Designing a minibinder for an acyl carrier protein from Aquimarina

The binder covers a mostly helical patch on an acyl carrier protein from Aquimarina. Greasy leucine, valine and methionine side chains lie along this surface, mixed with glutamates and arginines, and a loop bearing more glutamates runs alongside. All structures here are computed, and every effect comes from a model's assessment of the predicted interface, with nothing measured.

The target sequence: MENLLDEIAEIIAPIAECDIADVTPDVNLPNTLGVDSLRGLEIMVMIERKFKVKLSEERLQEMTTPKRIANMITEQL

The starting binder, 68 residues long: MSYLERIIRIFRYVIIAYYKYGGEGLGFDLEEVLRVWEKVKKDPKNLTLEDFKILREVLEIARDILEQ

Modelled complex:
Amino acid sequence: MENLLDEIAEIIAPIAECDIADVTPDVNLPNTLGVDSLRGLEIMVMIERKFKVKLSEERLQEMTTPKRIANMITEQL
Amino acid sequence: MSYLERIIRIFRYVIIAYYKYGGEGLGFDLEEVLRVWEKVKKDPKNLTLEDFKILREVLEIARDILEQ
């Protein structure tokens, strides 16, 4: 889990244009880091490629924290 | 450059690649890509789920091209 969260943060920080230290497991991605739907979709695409999972566009609204993203990844493995 | 401007330029890049390098084998619907490109430029806050499916394809193709 911690290794997974680190990898997720490495994807999120450049797209959100924020410090990687700010990408904590419970941080609110839309409200605190300004991750809108376009940034969220790009994050989703990079997650799918890195972890070889399929996520659905319908689930973009569920990607509210890095921990939630990690859970979405693990349920697809 | 702003994030929105970057997304708009990614669309242009993929569309140009489609025409220049024979992108029919890329498996995307050019009419839909052009429609979504215009919508992103004019009304990015009101994208539908169908629009996001098209945007996803554009992002995948751009990444594939850049990673070649």

The binder's third helix lies across the target's Leu41, Val45 and Arg49 and reaches Glu57 and Glu58 in the loop. Its first helix meets the target's Leu38, Arg39 and Glu42. Each design mutates the current lead, initially the starting binder, and is compared with it.

We begin with F52M and R63V, both in the third helix. The binder's Phe52 rests against the target's Ser37 and Leu41, while its Arg63 touches Met46 and Arg49. The pair is predicted to strengthen binding and becomes the current lead. Met52 keeps the contact with Leu41, and Val63 lies against Arg49. Removing a positive charge from beside the target's arginine may relieve repulsion, though neither mutation is tested alone.

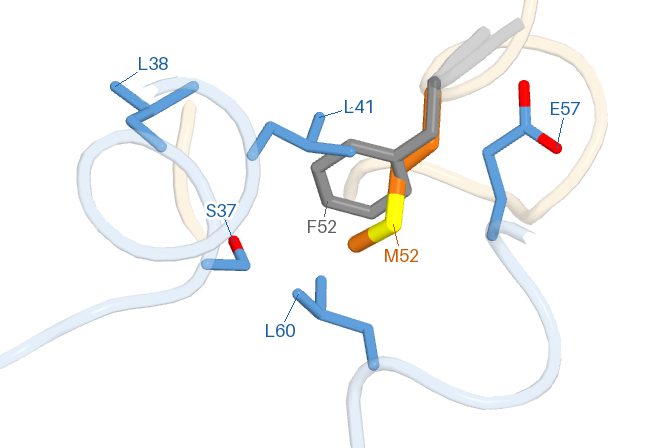
F52M near the target's Ser37 and Leu41, with the old side chain gray, the new one orange and target residues blue. Dashes in these pictures mark polar contacts in a single prediction; some don't hold up in repeat predictions, and the text doesn't count them.

R56F changes a third-helix arginine that forms salt bridges with the target's Glu48 and Glu57 and a hydrogen bond to the backbone of its Leu55. The modelled interaction gets much weaker, and the binder can no longer be placed reliably. Phenylalanine can make none of those polar bonds, which probably explains the loss.

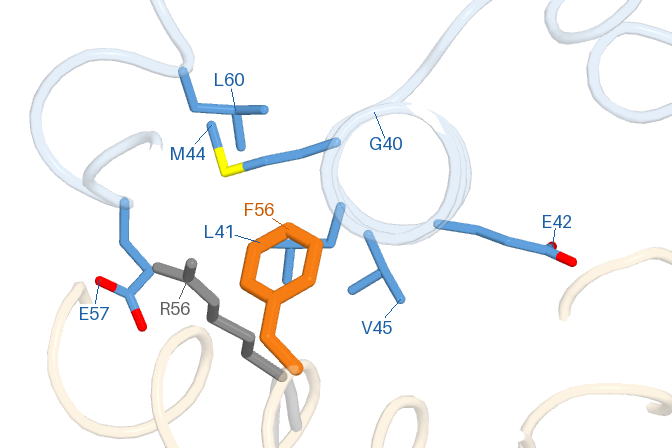
R56F, with the variant laid onto the earlier design's pose, near the target's Leu41, Met44, Val45 and Glu57.

Next come P44D and L59K. The binder's Pro44, in a loop, only grazes the target's Leu38, while its Leu59, in the third helix, nestles against Leu41, Glu42 and Val45. This combination is computed to be very unfavorable, with no dependable binding arrangement. Burying a lysine against greasy side chains could be costly, but so could changing the loop's rigid proline.

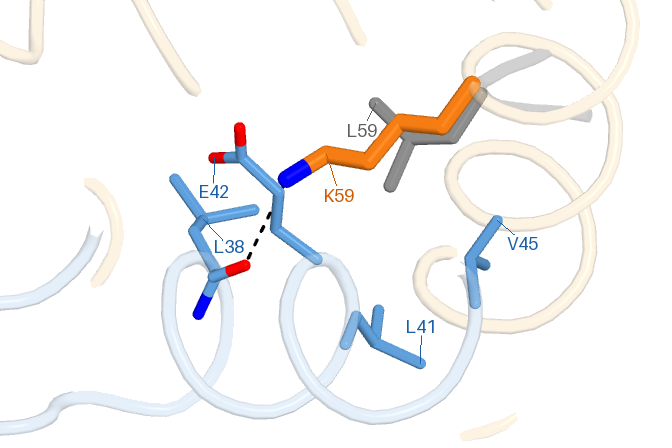
L59K with the target's Leu38, Leu41, Glu42 and Val45.

L49E and D64G alter opposite ends of the third helix. The binder's Leu49 leans on the target's Glu57 and Glu58, and its Asp64 starts out with a salt bridge to Arg49. Together they are predicted to be very harmful, leaving the binder's placement uncertain. The new glutamate would face its own charge, while glycine gives up the acidic group and tends to loosen helices. Either could be responsible.

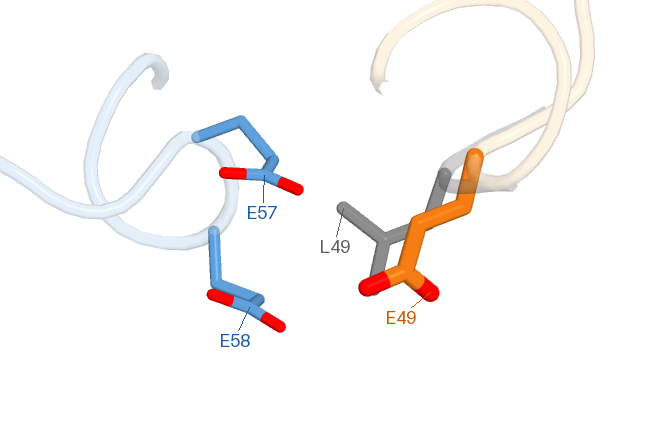
L49E beside the target's Glu57 and Glu58.

With L55T, a third-helix leucine touching the target's Leu41 becomes a smaller, partly polar threonine. The change is computed to be favorable and joins the current lead. Thr55 still touches Leu41. Elsewhere, the binder's Leu47 gains contact with the target's Leu38, and its Leu59 loses contact with Val45. The shorter side chain may let the binder settle a little differently.

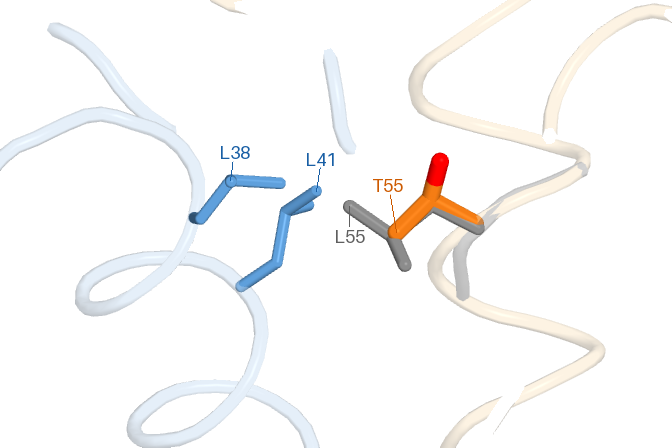
L55T next to the target's Leu38 and Leu41.

Another design pairs Y3L with D64E. The binder's Tyr3, in the first helix, lies against the target's Leu38, Arg39 and Glu42, hydrogen bonding to the Leu38 backbone and to Glu42. Asp64 is the binder residue originally paired with the target's Arg49. Predicted binding weakens sharply, and no convincing complex emerges. Leucine cannot replace tyrosine's hydrogen bonds, whereas D64E preserves the charge, so Y3L is the likelier cause, though it is not isolated.

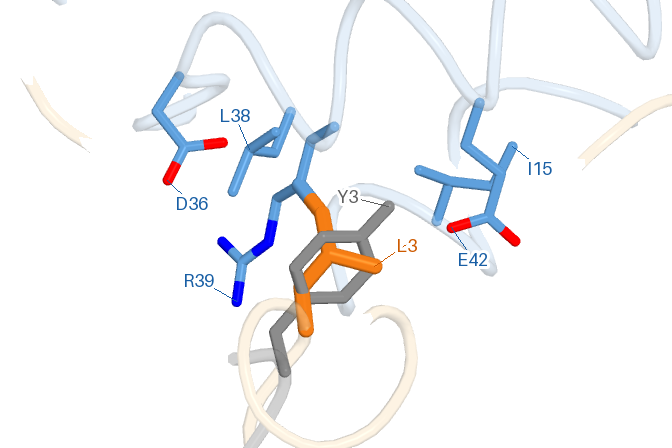
Y3L among the target's Ile15, Leu38, Arg39 and Glu42.

R56K swaps one positive side chain for another at the site that engages the target's Glu48, Glu57 and Leu55 backbone. The modelled interaction gets much stronger, and the current lead takes on the mutation. Lys56 keeps the Glu48 salt bridge and the backbone hydrogen bond, lets go of Glu57, and lays its carbon chain against the target's Met44 and Val45. The slimmer lysine seems to combine polar bonds with a better hydrophobic fit, despite sitting near the target's Lys54. Phenylalanine offered a greasy surface without the bonds.

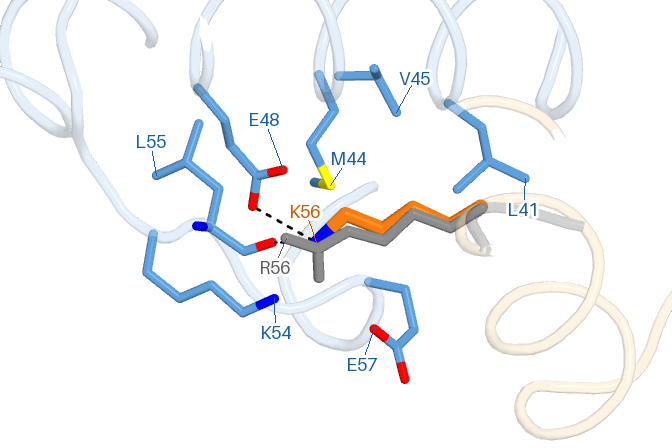
R56K with the target's Met44, Val45, Glu48, Lys54, Leu55 and Glu57.

In the current lead, the binder's Leu59 touches the target's Leu41 and Glu42, and L59I changes its branching. This is predicted to be harmless but no improvement, so leucine stays. Ile59 also reaches the target's Val45, and the binder's Val63 picks up Met46. The two similarly sized hydrophobic residues apparently serve about equally well.

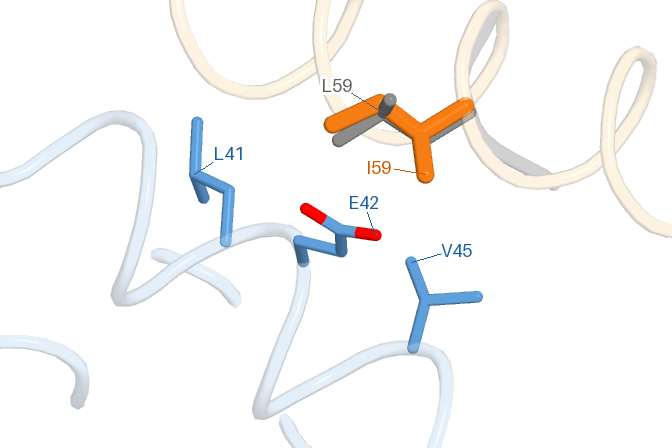
L59I against the target's Leu41, Glu42 and Val45.

R6Y replaces a first-helix arginine that forms a salt bridge with the target's Glu42. Predicted binding is about the same, and the lead is unchanged. Tyr6 rests against Glu42 and hydrogen bonds to it, while the binder's Glu60 gains a salt bridge with the target's Lys54. A neutral hydrogen bond donor seems able to stand in for the charge here.

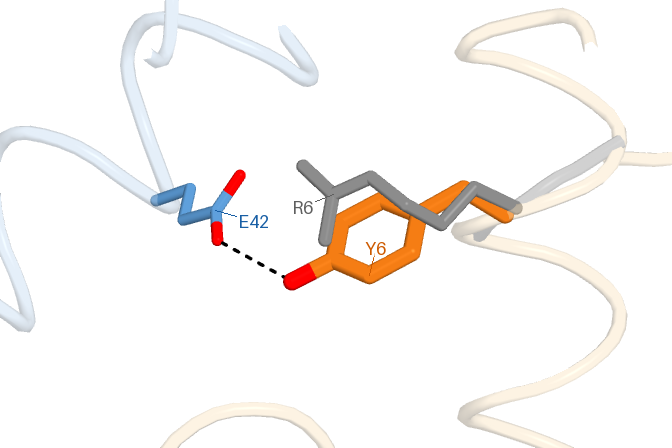
R6Y beside the target's Glu42.

F28Y lies in a binder loop and L66M near the end of the third helix, and neither original residue has a lasting contact with the target. The pair is computed to be neutral and is set aside. The replacements stay off the target too. The binder's Lys53 gains a salt bridge to the target's Glu58 and its Lys56 touches Glu57, without apparent benefit.

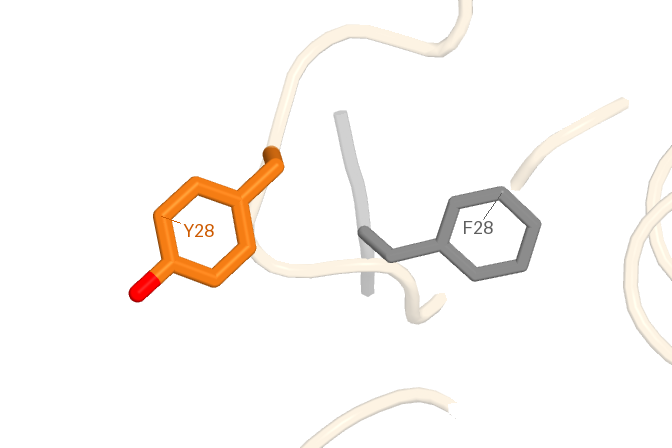
F28Y, with the old binder laid onto the new pose and no target residue close enough to draw.

L4M comes with E60D. The binder's Leu4, in the first helix, just brushes the target's Leu38, while its Glu60, in the third, rests on Val45 near the like-charged Glu48. This design is predicted to weaken binding greatly. Met4 now lies against Leu38, and Asp60 makes a salt bridge and a backbone hydrogen bond with the target's Arg49. However, the binder's Tyr3 no longer sits snugly against Glu42, and its Lys56 loses Val45. The new bonds may come at the expense of the wider fit, but the blame cannot be pinned on either mutation.

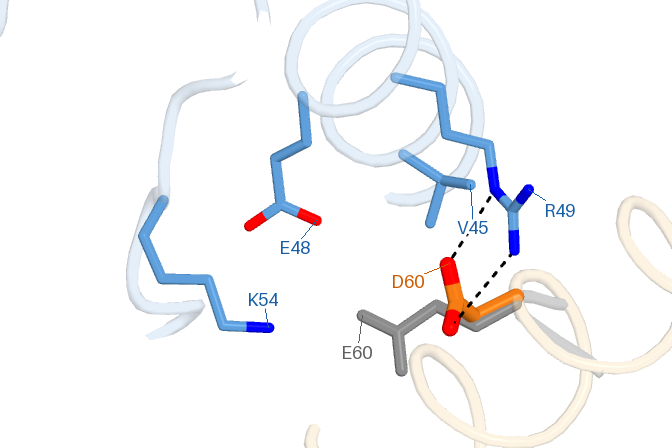
E60D among the target's Val45, Glu48, Arg49 and Lys54.

K45N changes a binder loop lysine that has no regular contact with the target. The modelled interaction holds steady, and the mutation is not adopted. Asn45 is also clear of the interface, so losing the charge probably matters little.

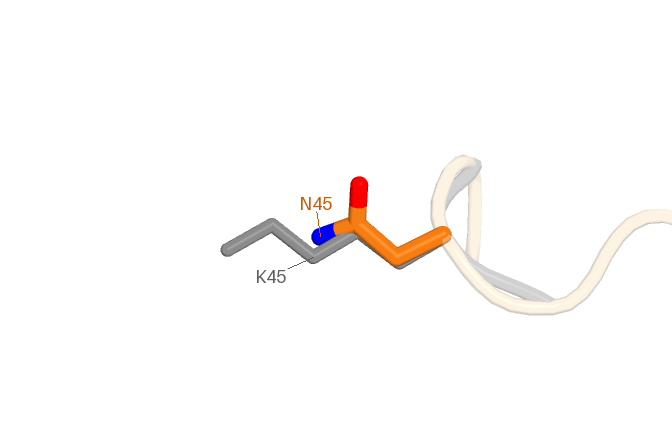
K45N, with no target residue near enough to show.

E60A trims the binder glutamate that sits on the target's Val45 close to Glu48. It is predicted to be harmless, and the lead stays put. Ala60 still touches Val45, the binder's Val63 gains the target's Met46, and its Lys56 loses Val45. The acidic group appears dispensable. Since Lys56 loses that same contact here at no evident cost, its loss alone is unlikely to explain the L4M and E60D result.

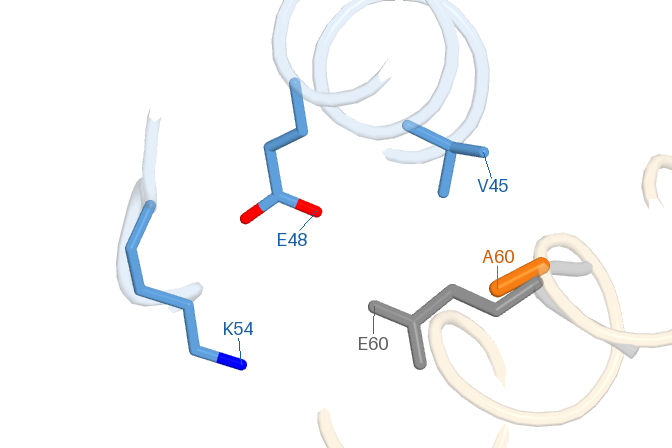
E60A near the target's Val45, Glu48 and Lys54.

L26Y puts an aromatic ring in place of a binder loop leucine that makes no sustained target contact. Predicted binding hardly moves, so the lead keeps leucine. Tyr26 does not engage the target either, which fits the lack of effect.

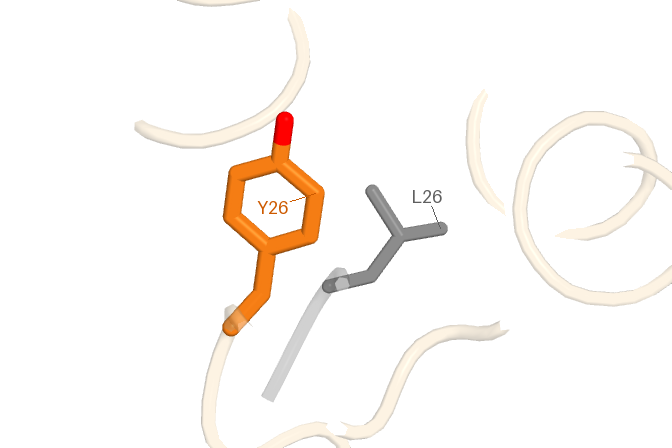
L26Y, with no target residue within drawing range.

L59I returns alongside S2T. The binder's Ser2, just ahead of the first helix, has no stable target contact, while its Leu59 meets Leu41 and Glu42. The computed effect is neutral, and neither is kept. Thr2 stays off the target, Ile59 again adds Val45, and the binder's Val63 again reaches Met46. The match with L59I alone suggests that S2T does little.

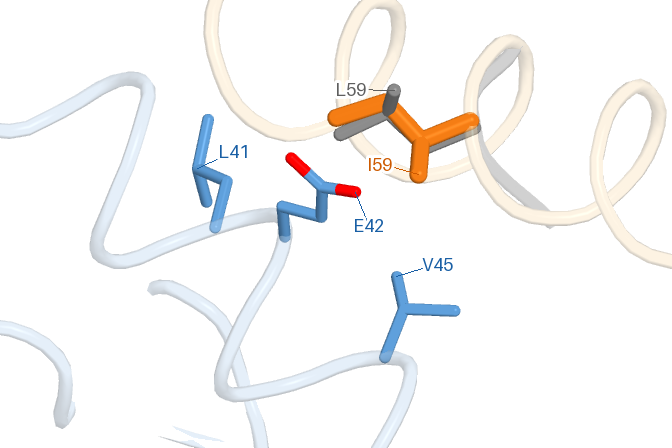
L59I, made together with S2T, beside the target's Leu41, Glu42 and Val45.

L49R and E67P change both ends of the third helix. The binder's Leu49 contacts the target's Glu57 and Glu58, and its Glu67 lies along the target's Arg49 in a salt bridge. The combination is computed to be unfavorable. The binder's new arginine touches Glu58 without forming a salt bridge, and Pro67 leaves the target, although the binder's Met52 gains Ser37. The lost contacts at either end could account for the decline, and proline may also fray the helix.

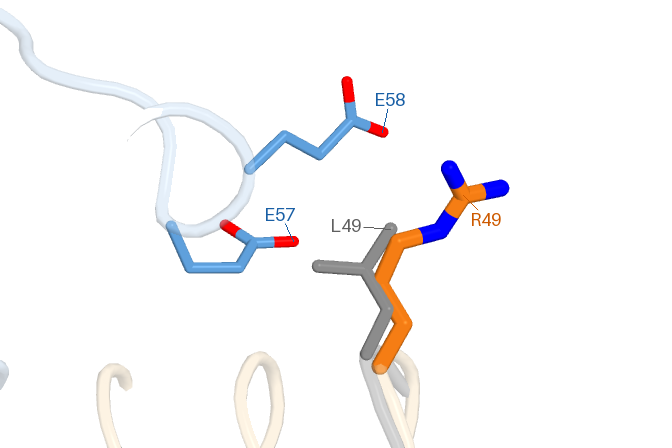
L49R next to the target's Glu57 and Glu58.

L47I is combined with E60W. The binder's Leu47 reaches from a loop to the target's Leu38, and its Glu60 sits on Val45. Here the modelled interaction gets weaker. Ile47 loses Leu38, while Trp60 spreads over the target's Val45, Glu48 and Arg49 and hydrogen bonds to Glu48. The binder's Lys56 and Leu59 also gain Glu57 and Val45, respectively. Losing the loop contact may outweigh these additions, or the bulky ring may fit awkwardly.

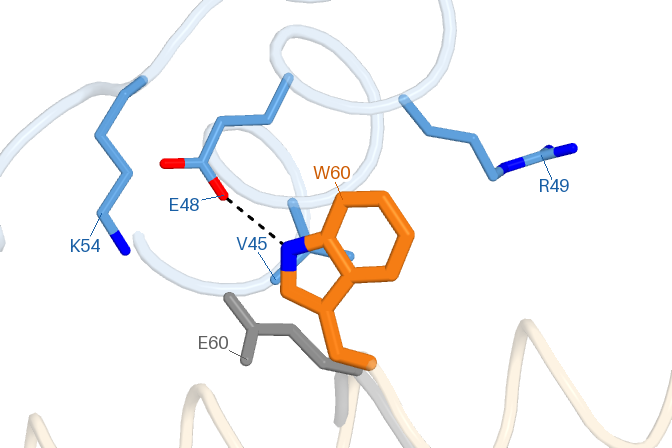
E60W with the target's Val45, Glu48, Arg49 and Lys54.

V58A shortens a valine in the binder's third helix that has no persistent contact with the target. The mutation is predicted to be very harmful. Ala58 does not touch the target either, and the binder's Tyr3 loses its close fit against the target's Glu42. The contacts alone hardly explain so large an effect. Val58 may help hold the binder's helices in position.

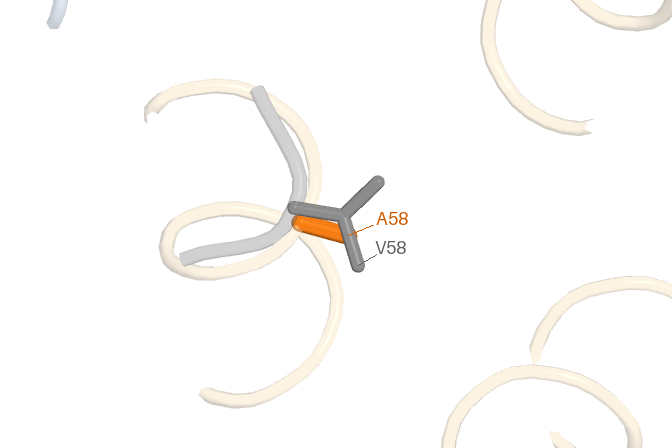
V58A, with no target residue close enough to appear.

The best design overall is the one produced by R56K, which also carries F52M, R63V and L55T. Its interface is confidently modelled, and it is predicted to bind much more strongly than the starting binder.

Its sequence: MSYLERIIRIFRYVIIAYYKYGGEGLGFDLEEVLRVWEKVKKDPKNLTLEDMKITKEVLEIAVDILEQ

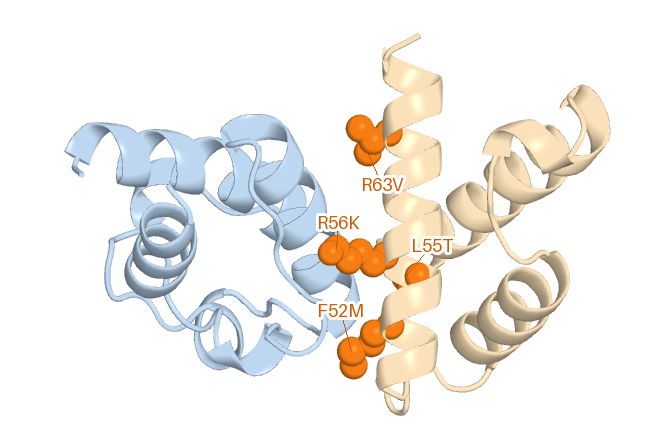
The whole final complex, with the target pale blue, the binder pale orange and side chains that differ from the start as orange spheres.

On this target, the predictions favor a helix that covers the hydrophobic patch and meets the charges around it. The clearest preference is for lysine at binder position 56, where it bonds to the target's Glu48 and Leu55 backbone while lying against Met44 and Val45. Over the target's Leu41, they favor threonine above leucine at binder position 55 and accept leucine or isoleucine at 59. Met52 and Val63 are supported as a pair, with valine removing a positive charge near the target's Arg49.

The first helix offers Tyr3 to the target's Ile15, Leu38, Arg39 and Glu42, plus a hydrogen bond donor, arginine or tyrosine, at position 6. Tyr3 seems worth keeping, as do the binder's Leu47 by Leu38, Leu49 by the acidic loop and Glu67 opposite Arg49, though each is changed only alongside another mutation. Binder position 60 accepts glutamate or alanine, and the changes at 2, 26, 28, 45 and 66 offer no predicted gain.

The predictions argue most directly against phenylalanine at binder position 56 and against shrinking Val58 to alanine. Paired mutations also suggest caution with a charge at 49 or 59, aspartate or tryptophan at 60, and glycine or proline late in the third helix. Extra contacts alone are a poor guide, since several designs gain them without any improvement in predicted binding.